Designing a minibinder for a baseplate protein J-like domain

The binder covers an exposed strand edge, a neighbouring helix and several loops on the target, a baseplate protein J-like domain-containing protein from Amycolatopsis. The starting design has 63 residues, with a helix and three strands. All structures and binding effects here are computed, not measured, and may be mistaken.

Target sequence: MISEELRDTDVVAELQLWFPARDLATAVEACQGLIAGLGAWRFSIGPGNTDPPGPYDARLVIRSRSREGESAIQAIRRVALGHLEVIGLDPALLEIVELRGRPFGRVFRAELPDGIRATMIVERGRDPFGTEPEEIETEELEPLGPEGGFDEDEIRELMDLVHAATSTRIVIVAEISGADGIDAREMVRELAGDLRRQTFPSEEDIEVSEPRRRPSGTIEVAALVGGTEREAFEAVEAAARALRTFTWLEPAPVDDPRREDYFAVEAVPQEQFVRLEVHAATGLGVFG

Starting binder: MSRRIRFIDTPYTEEEILEMIFNARRITVELQRRGNSLVGKVIITDPEGENETVVPFEMPSRR

A model of the two together, with the target as the first chain:
């Protein structure tokens, strides 16, 4: 649902980026700052239209208002130069061209750090690139500024969803005897902290589940240690090596029809830990 | 302070959505501001490029 009326005098930029990225997570990392800095309100990220997938690309759409009294060319130039400044590209790359009586701003094959290539087209119109939904609802809502309606923290929170979906997450699961729920949670939190300090650094708080009493009388607790760039098998191996006070069995795949890359490693029971496991897979949480 | 995305109007669990994003050929996000909230949708194109799953969401706005 669009909160602002689209106008024929709007200036719309389409930025296309090509990455040397081989996967979605790397592409997202490369472009999230640009999405936020430009205030893109529509973006699309994926591999090229080839099989096997080609280089990853991103398509960002940014809408700006014209100012009172601006001609089409004046508006296009102002908006395009502003975007180039945010991107960090040379303003001299901008060409203003006219096709069939309609002016366009364009930037061909610009190069960005880390091997990223960019192309931008800027045009005046309501929906010059055909990105408008078939049905657009217009409501009187709090107006946003003409350049970008979303700040970096808002975009980052949205992109955290993609990062969570594309990164391996590590969860400790324990079944503890002889402790109440509060003590069990603290025991598992301490193990998660040990893993973070040694192997999986993170600035986020350790998320610990509510304790669950098992029929046997033990308490089950899980803790989210964090994410990692390692693959799931390597992640559980690293966790087992870091938690040296336990004797670990060999890592094993976990049969989960929703996940192909899911591994767990189990410790030999000792002391109050009747069961202790480290799980690694994409998108794991303390309840899953 | 973190804000949290809340998926709405979908039969899928968050875990299922994350897995679909992980396996996606392409992710498209559309955003809009509605009062003090951001609303939008994630459009998840399957690995074969044949199907799209649309998952609406909302989150609080900081503006």
């Amino acid at each position: 649902m669009i909160s602002e009326e689209l106008r024929d005098t709007d200036v719309v930029a389409e930025l296309q980026l090509w990455f040397p990225a081989r996967d979605l997570a790397t592409a997202v990392e490369a472009c999230q700052g640009l999405i936020a800095g430009l205030g893109a309100w529509r973006f699309s990220i994926g591999p090229g239209n080839t099989d096997p997938p080609g280089p990853y690309d991103a398509r960002l759409v940014i809408r700006s208002r014209s100012r009172e009294g601006e001609s089409a060319i004046q508006a296009i130039r102002r908006v395009a130069l502003g975007h180039l400044e945010v991107i960090g590209l040379d303003p001299a790359l901008l060409e203003i061209v006219e096709l069939r009586g309609r002016p366009f701003g364009r930037v061909f094959r610009a190069e960005l750090p880390d091997g990223i290539r960019a192309t931008m087209i800027v045009e005046r119109g309501r929906d010059p690139f055909g990105t408008e939904p078939e049905e657009i609802e217009t409501e009187e809502l709090e107006p946003l500024g003409p350049e970008g309606g979303f700040d970096e923290d808002e975009i980052r929170e949205l992109m955290d969803l993609v990062h969570a979906a594309t990164s391996t997450r590590i969860v400790i699961v324990a079944e503890i005897s002889g402790a109440d729920g509060i003590d069990a949670r603290e025991m598992v939190r301490e193990l998660a902290g040990d893993l973070r300090r040694q192997t999986f650094p993170s600035e986020e708080d350790i998320e610990v589940s509510e304790p669950r009493r098992r029929p046997s009388g033990t308490i089950e607790v899980a803790a989210l240690v964090g994410g990692t760039e390692r693959e799931a098998f390597e992640a559980v191996e690293a966790a087992a090596r870091a938690l040296r006070t336990f004797t670990w069995l060999e890592p094993a795949p976990v049969d989960d029809p929703r996940r192909e890359d899911y591994f767990a490693v189990e410790a030999v029971p000792q002391e109050q830990f009747v069961r202790l496991e480290v799980h690694a897979a994409t998108g794991l949480g303390v309840f899953g | 302070m973190s804000r949290r995305i809340r998926f709405i109007d979908t039969p899928y669990t968050e875990e299922e959505i994350l897995e679909m994003i992980f396996n996606a050929r392409r992710i498209t996000v559309e955003l809009q501001r509605r009062g003090n909230s951001l609303v939008g949708k994630v459009i998840i194109t399957d690995p074969e490029g044949e199907n799209e799953t649309v998952v609406p969401f909302e989150m609080p706005s900081r503006r």

Each trial makes substitutions in the reference, the best design so far, and is compared with it. Substitutions carry forward only when a trial becomes the new reference.

1. What do R4G and F22A do? Prediction: they are expected to help, giving a new reference. Binder loop position 4 keeps its backbone hydrogen bond to target Glu157, which needs no side chain. In the binder's helix, Phe22 rests on target Ala165 and Thr282, whereas alanine only grazes them. Binder Arg26 gains a hydrogen bond to the target's Pro47 backbone, but the contacts do not clearly explain the improvement.

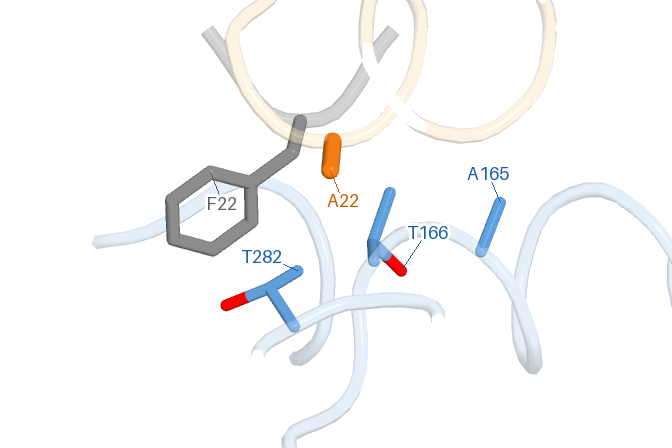
F22A beside target Ala165, Thr166 and Thr282, with the old side chain gray, the new one orange and the target blue. Only one of the repeated predictions is pictured each time, with dashes for its possible hydrogen bonds; a bond that most other predictions lack is treated as absent in the text.

2. How do V29A, E30V and F57I fare? Prediction: binding is predicted to weaken greatly. In the binder's first strand, Ala29 still pairs with target Phe43 but loses valine's contact with Leu158. Val30 cannot form glutamate's salt bridge to target Arg42. In the third strand, Ile57 scarcely reaches target Leu158, which phenylalanine covers. Exposing that hydrophobic residue is a plausible cost.

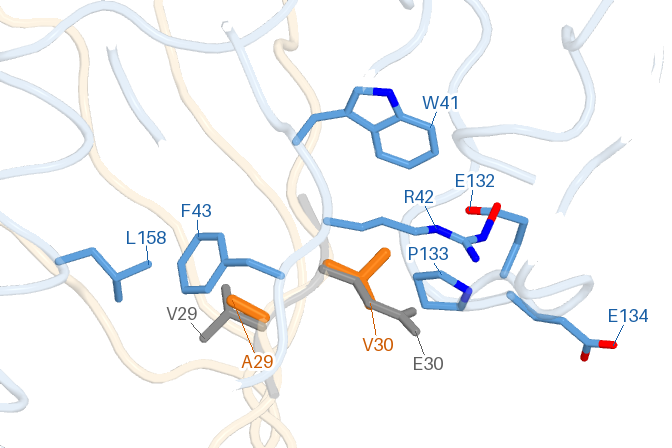
V29A and E30V near target Arg42, Phe43, Pro133 and Leu158.

3. What follows from R25G, L31V and Q32I, all in the first strand? Prediction: they are expected to reduce affinity. Glycine gives up arginine's packing against target Pro47 and may loosen the strand. Val31 retains leucine's contacts with target Phe150 and Leu158, and Ile32 meets Leu141 more closely than glutamine does. No single cause stands out.

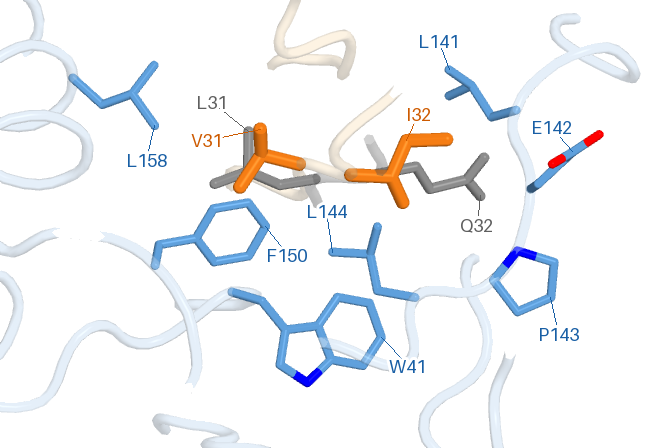
L31V and Q32I near target Trp41, Leu141, Phe150 and Leu158.

4. What about L31F, S61R and R62P? Prediction: this set is expected to hurt badly. Unlike leucine, binder Phe31 lacks both the backbone hydrogen bond to target Trp41 and the contact with Leu158, so the ring may pry the strands apart. In the binder's tail, Arg61 replaces a hydrogen bond to target Glu154 with a salt bridge, but Pro62 forfeits a salt bridge to Asp153 and a backbone hydrogen bond to Glu154.

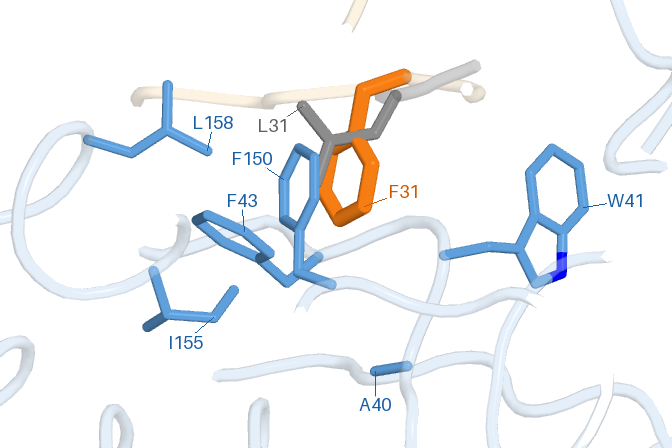
L31F among target Trp41, Phe43, Phe150, Ile155 and Leu158.

5. What is the effect of R3A, R26K and I27L? Prediction: they are predicted to weaken binding. Binder Arg26, in the first strand, hydrogen-bonds to target Ser44, Gly46 and Pro47 and forms a salt bridge with Asp57. Lysine keeps the charge but none of these bonds, probably because it lacks arginine's broad guanidinium group. Binder Ala3 loses a loop contact with target Leu161, while Leu27 preserves strand pairing and adds contact with Leu24.

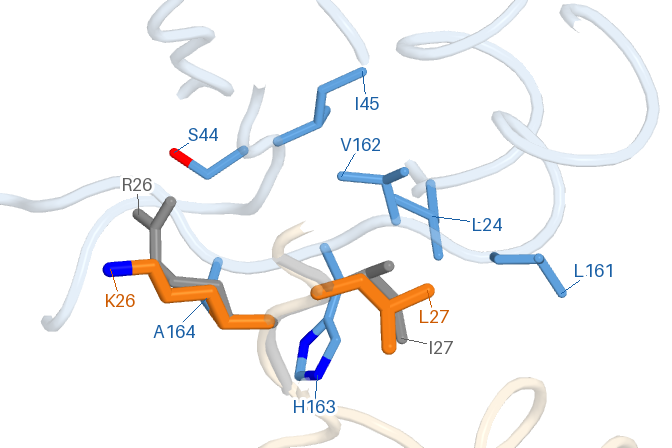
R26K and I27L near target Leu24, Ser44 and Ile45, with the old binder overlaid on the new pose.

6. How do I5Y and L38M compare? Prediction: affinity is expected to fall. Binder loop residue Ile5 lies against target Glu157, Leu158 and Leu161, but tyrosine misses Leu158. In the second strand, Met38 loses leucine's contact with target Phe150. Both new side chains seem to fit this hydrophobic patch less closely.

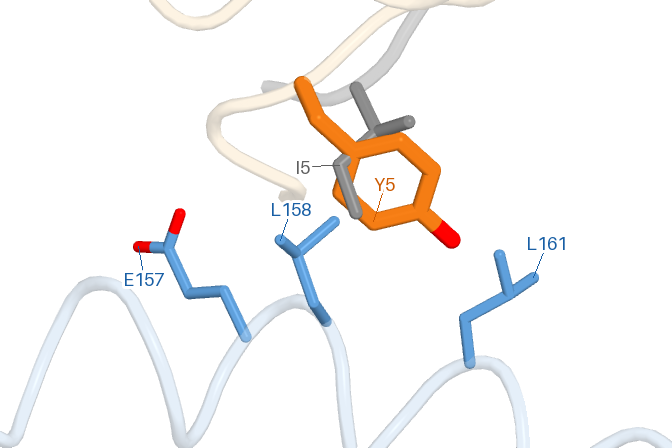
I5Y beside target Glu157, Leu158 and Leu161.

7. What happens with I27V and Q32T? Prediction: the pair is expected to hurt. Binder Val27 keeps the backbone bond to target Ile45, and Thr32 forms a hydrogen bond to Glu4, which glutamine only brushes. The contacts leave this outcome unexplained.

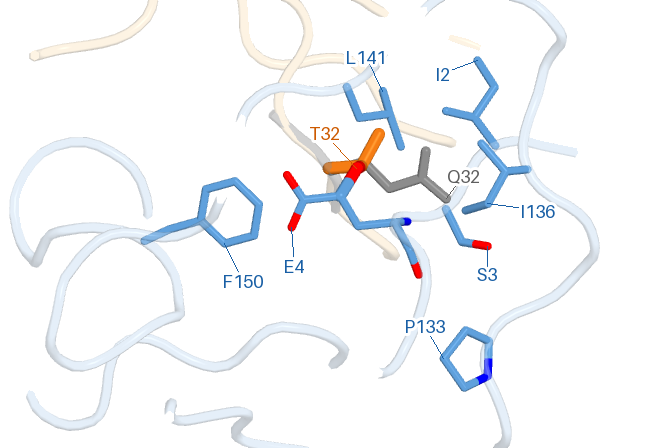
Q32T near target Glu4, Ile136 and Leu141.

8. What do E19S and I27L change? Prediction: binding is expected to stay about the same, so neither is kept. Ser19, in the binder's helix, loses glutamate's contact with target Arg258, while Leu27 adds contacts with Leu24 and Val162. Leucine thus looks tolerable here, which points suspicion in trial 5 toward R26K or R3A.

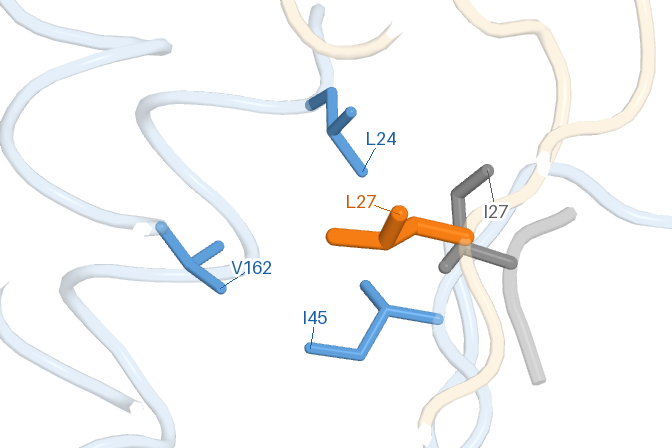
I27L beside target Leu24, Ile45 and Val162.

9. Where do S2D, I21L and M59Q lead? Prediction: they are predicted to strengthen binding, and this design becomes the reference. Binder position 2 makes no lasting contact as either residue, and Leu21 touches target Ala165 as isoleucine does. In the third strand, Met59 merely lies against target Glu154 and Glu157, whereas glutamine hydrogen-bonds to the Glu154 backbone and to Glu157. An amide plausibly suits this acidic surface, though it is not tested alone.

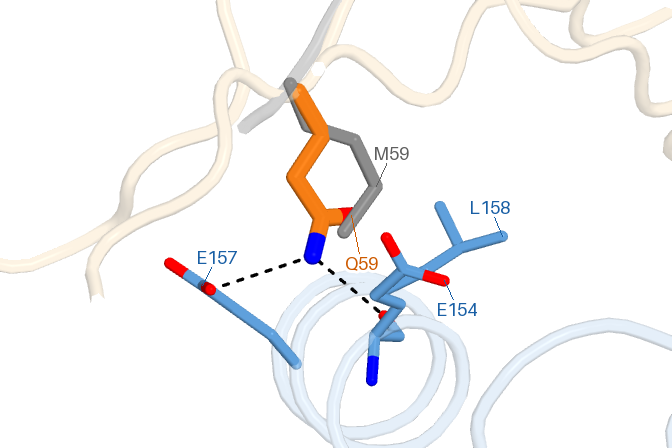
M59Q beside target Glu154, Glu157 and Leu158.

10. What results from I5V, L18F and E19S? Prediction: they are expected to enhance affinity, and all three enter the reference. Binder Val5 keeps the contacts with target Leu158 and Leu161. In the helix, Leu18 reaches only target Phe287, while phenylalanine also spans Leu161, Ala164, Ala165 and Gly283. Ser19 trades salt bridges to target Arg258 and Arg259 for a hydrogen bond to the Arg258 backbone. The ring's wider nonpolar coverage is the likeliest source of the gain.

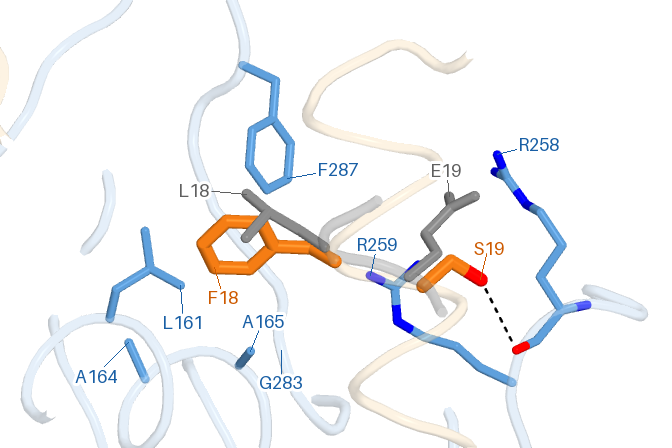
L18F and E19S near target Leu161, Ala164, Ala165, Arg258 and Phe287.

11. How do I17V and E30Q perform? Prediction: little change in affinity is expected, and the reference stands. Binder helix position 17 stays clear of the target. Gln30 still rests against target Arg42 but loses the salt bridge and the Pro133 contact. That charge pair appears dispensable, so its loss alone probably does not explain trial 2.

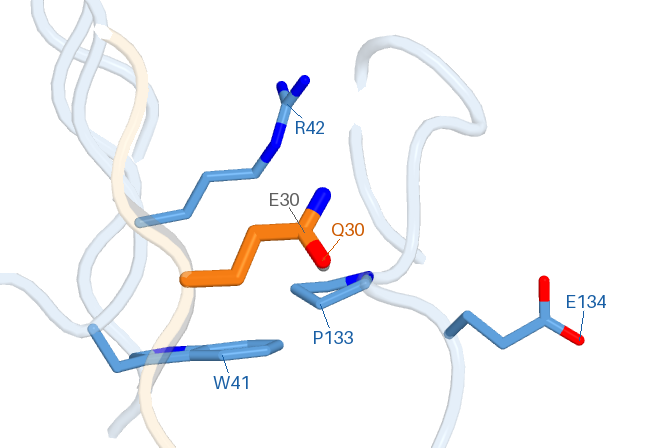
E30Q near target Arg42 and Pro133.

12. What if V42I accompanies I17V and E30Q? Prediction: binding is again predicted to be about level with the reference, which stays. Binder Gln30 behaves as before, and position 42, in the second strand, has no lasting target contact as valine or isoleucine. The extra methyl group seems immaterial.

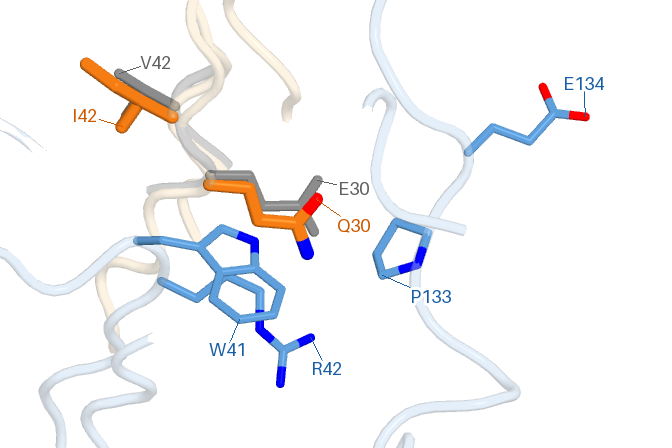
E30Q and V42I, with target Trp41, Arg42, Pro133 and Glu134.

13. What comes of E15W, R26G and V39A? Prediction: a large drop in affinity is expected. Binder Gly26 loses all of arginine's hydrogen bonds and its salt bridge to target Asp57. In the helix, Trp15 exchanges a salt bridge to target Arg258 for contacts with Arg259 and Leu284, and nearby binder Phe18 slips off Ala164 and Phe287. Ala39, in the second strand, loses only a faint touch on target Leu141. Both the strand and the helix seem less well anchored.

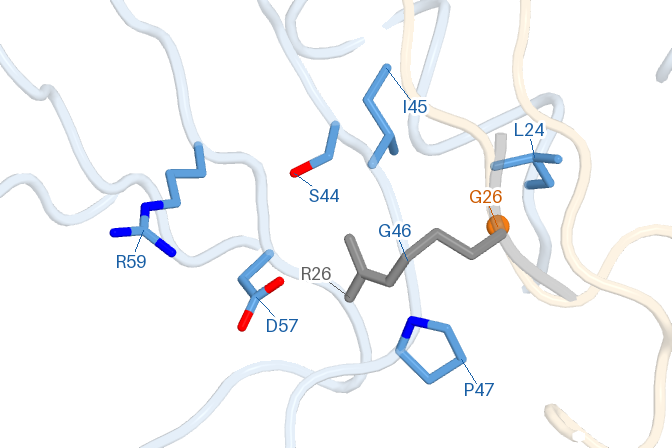
R26G near target Ser44, Gly46, Pro47 and Asp57.

14. How does the binder respond to V5L, F7V and V29S? Prediction: these are predicted to weaken binding sharply. Binder loop positions 5 and 7 both lose contact with target Leu161, although Leu5 gains a backbone hydrogen bond to Glu157. Ser29 keeps valine's contacts with target Phe43 but puts a hydroxyl in nonpolar surroundings, which is probably unfavorable.

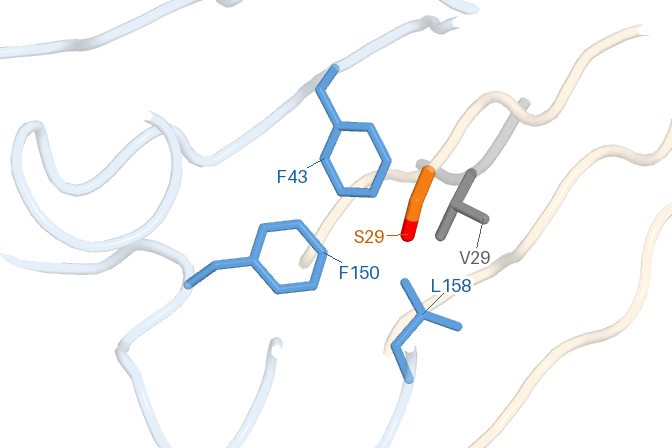
V29S near target Phe43, Phe150 and Leu158.

15. What do R26K and Q32E do together? Prediction: they are expected to hurt severely. Binder Lys26 touches target Gly46 but again makes none of arginine's bonds. Gln32 in this reference nestles against target Glu4, Ile136 and Leu141, while glutamate leaves them, perhaps repelled by the acidic surroundings. Neighbouring binder Thr28 and Arg33 also lose hydrogen bonds.

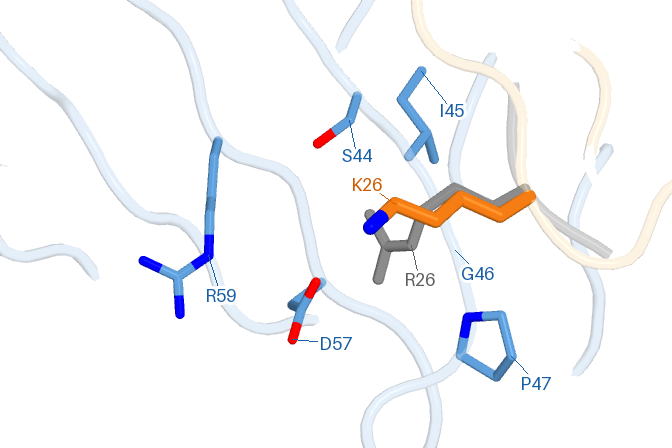
R26K near target Ser44, Gly46, Pro47 and Asp57.

16. What is the outcome of F18L, A22N and R34Y? Prediction: affinity is expected to decrease. Binder Leu18 only skims target Leu161 and Ala165, giving up the ring's broad coverage, in keeping with trial 10. Asn22 touches target Thr282 as alanine does. Tyr34, at the end of the first strand, keeps the contact with target Leu141 but loses arginine's salt bridge to Glu140.

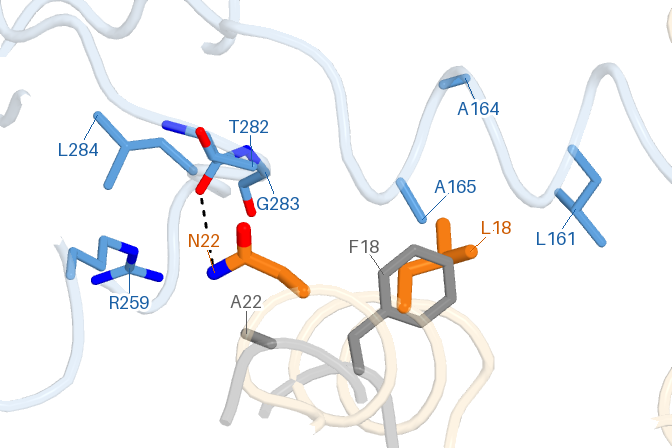
F18L and A22N near target Leu161, Ala165, Thr282 and Gly283.

The best design is that of trial 10, predicted to bind far better than the start. It carries S2D, R4G, I5V, L18F, E19S, I21L, F22A and M59Q.

Final binder: MDRGVRFIDTPYTEEEIFSMLANARRITVELQRRGNSLVGKVIITDPEGENETVVPFEQPSRR

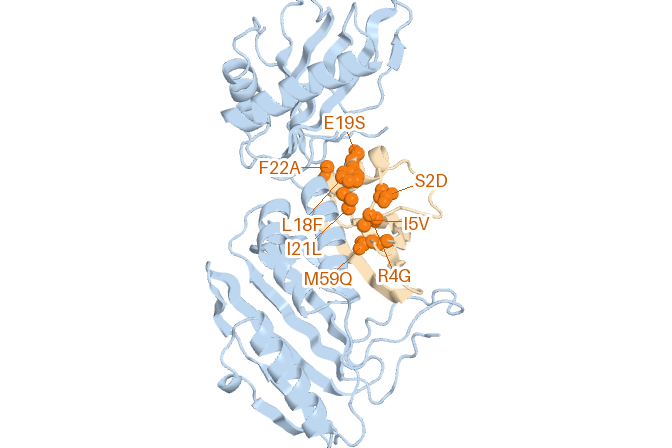
The final complex, with the target pale blue, the binder pale orange and side chains that differ from the start as orange spheres.

What does this target want? Because substitutions come in groups, individual preferences are inferences. The predictions favor a binder strand whose positions 27, 29 and 31 pair with target Ile45, Phe43 and Trp41, using medium-sized aliphatic side chains: isoleucine or leucine at 27, valine at 29 and leucine at 31. They favor arginine at binder position 26, bonding to target Ser44, Gly46, Pro47 and Asp57. Over the target's helix, they favor phenylalanine at binder positions 7, 18 and 57, valine or isoleucine at 5, and glutamine at 59 beside target Glu154 and Glu157. Binder position 22 can be small, and 30 need not be charged. They argue against lysine or glycine at binder position 26, alanine or serine at 29, an aromatic ring at 31, an acid at 32, and uncovering target Leu158 or Leu161.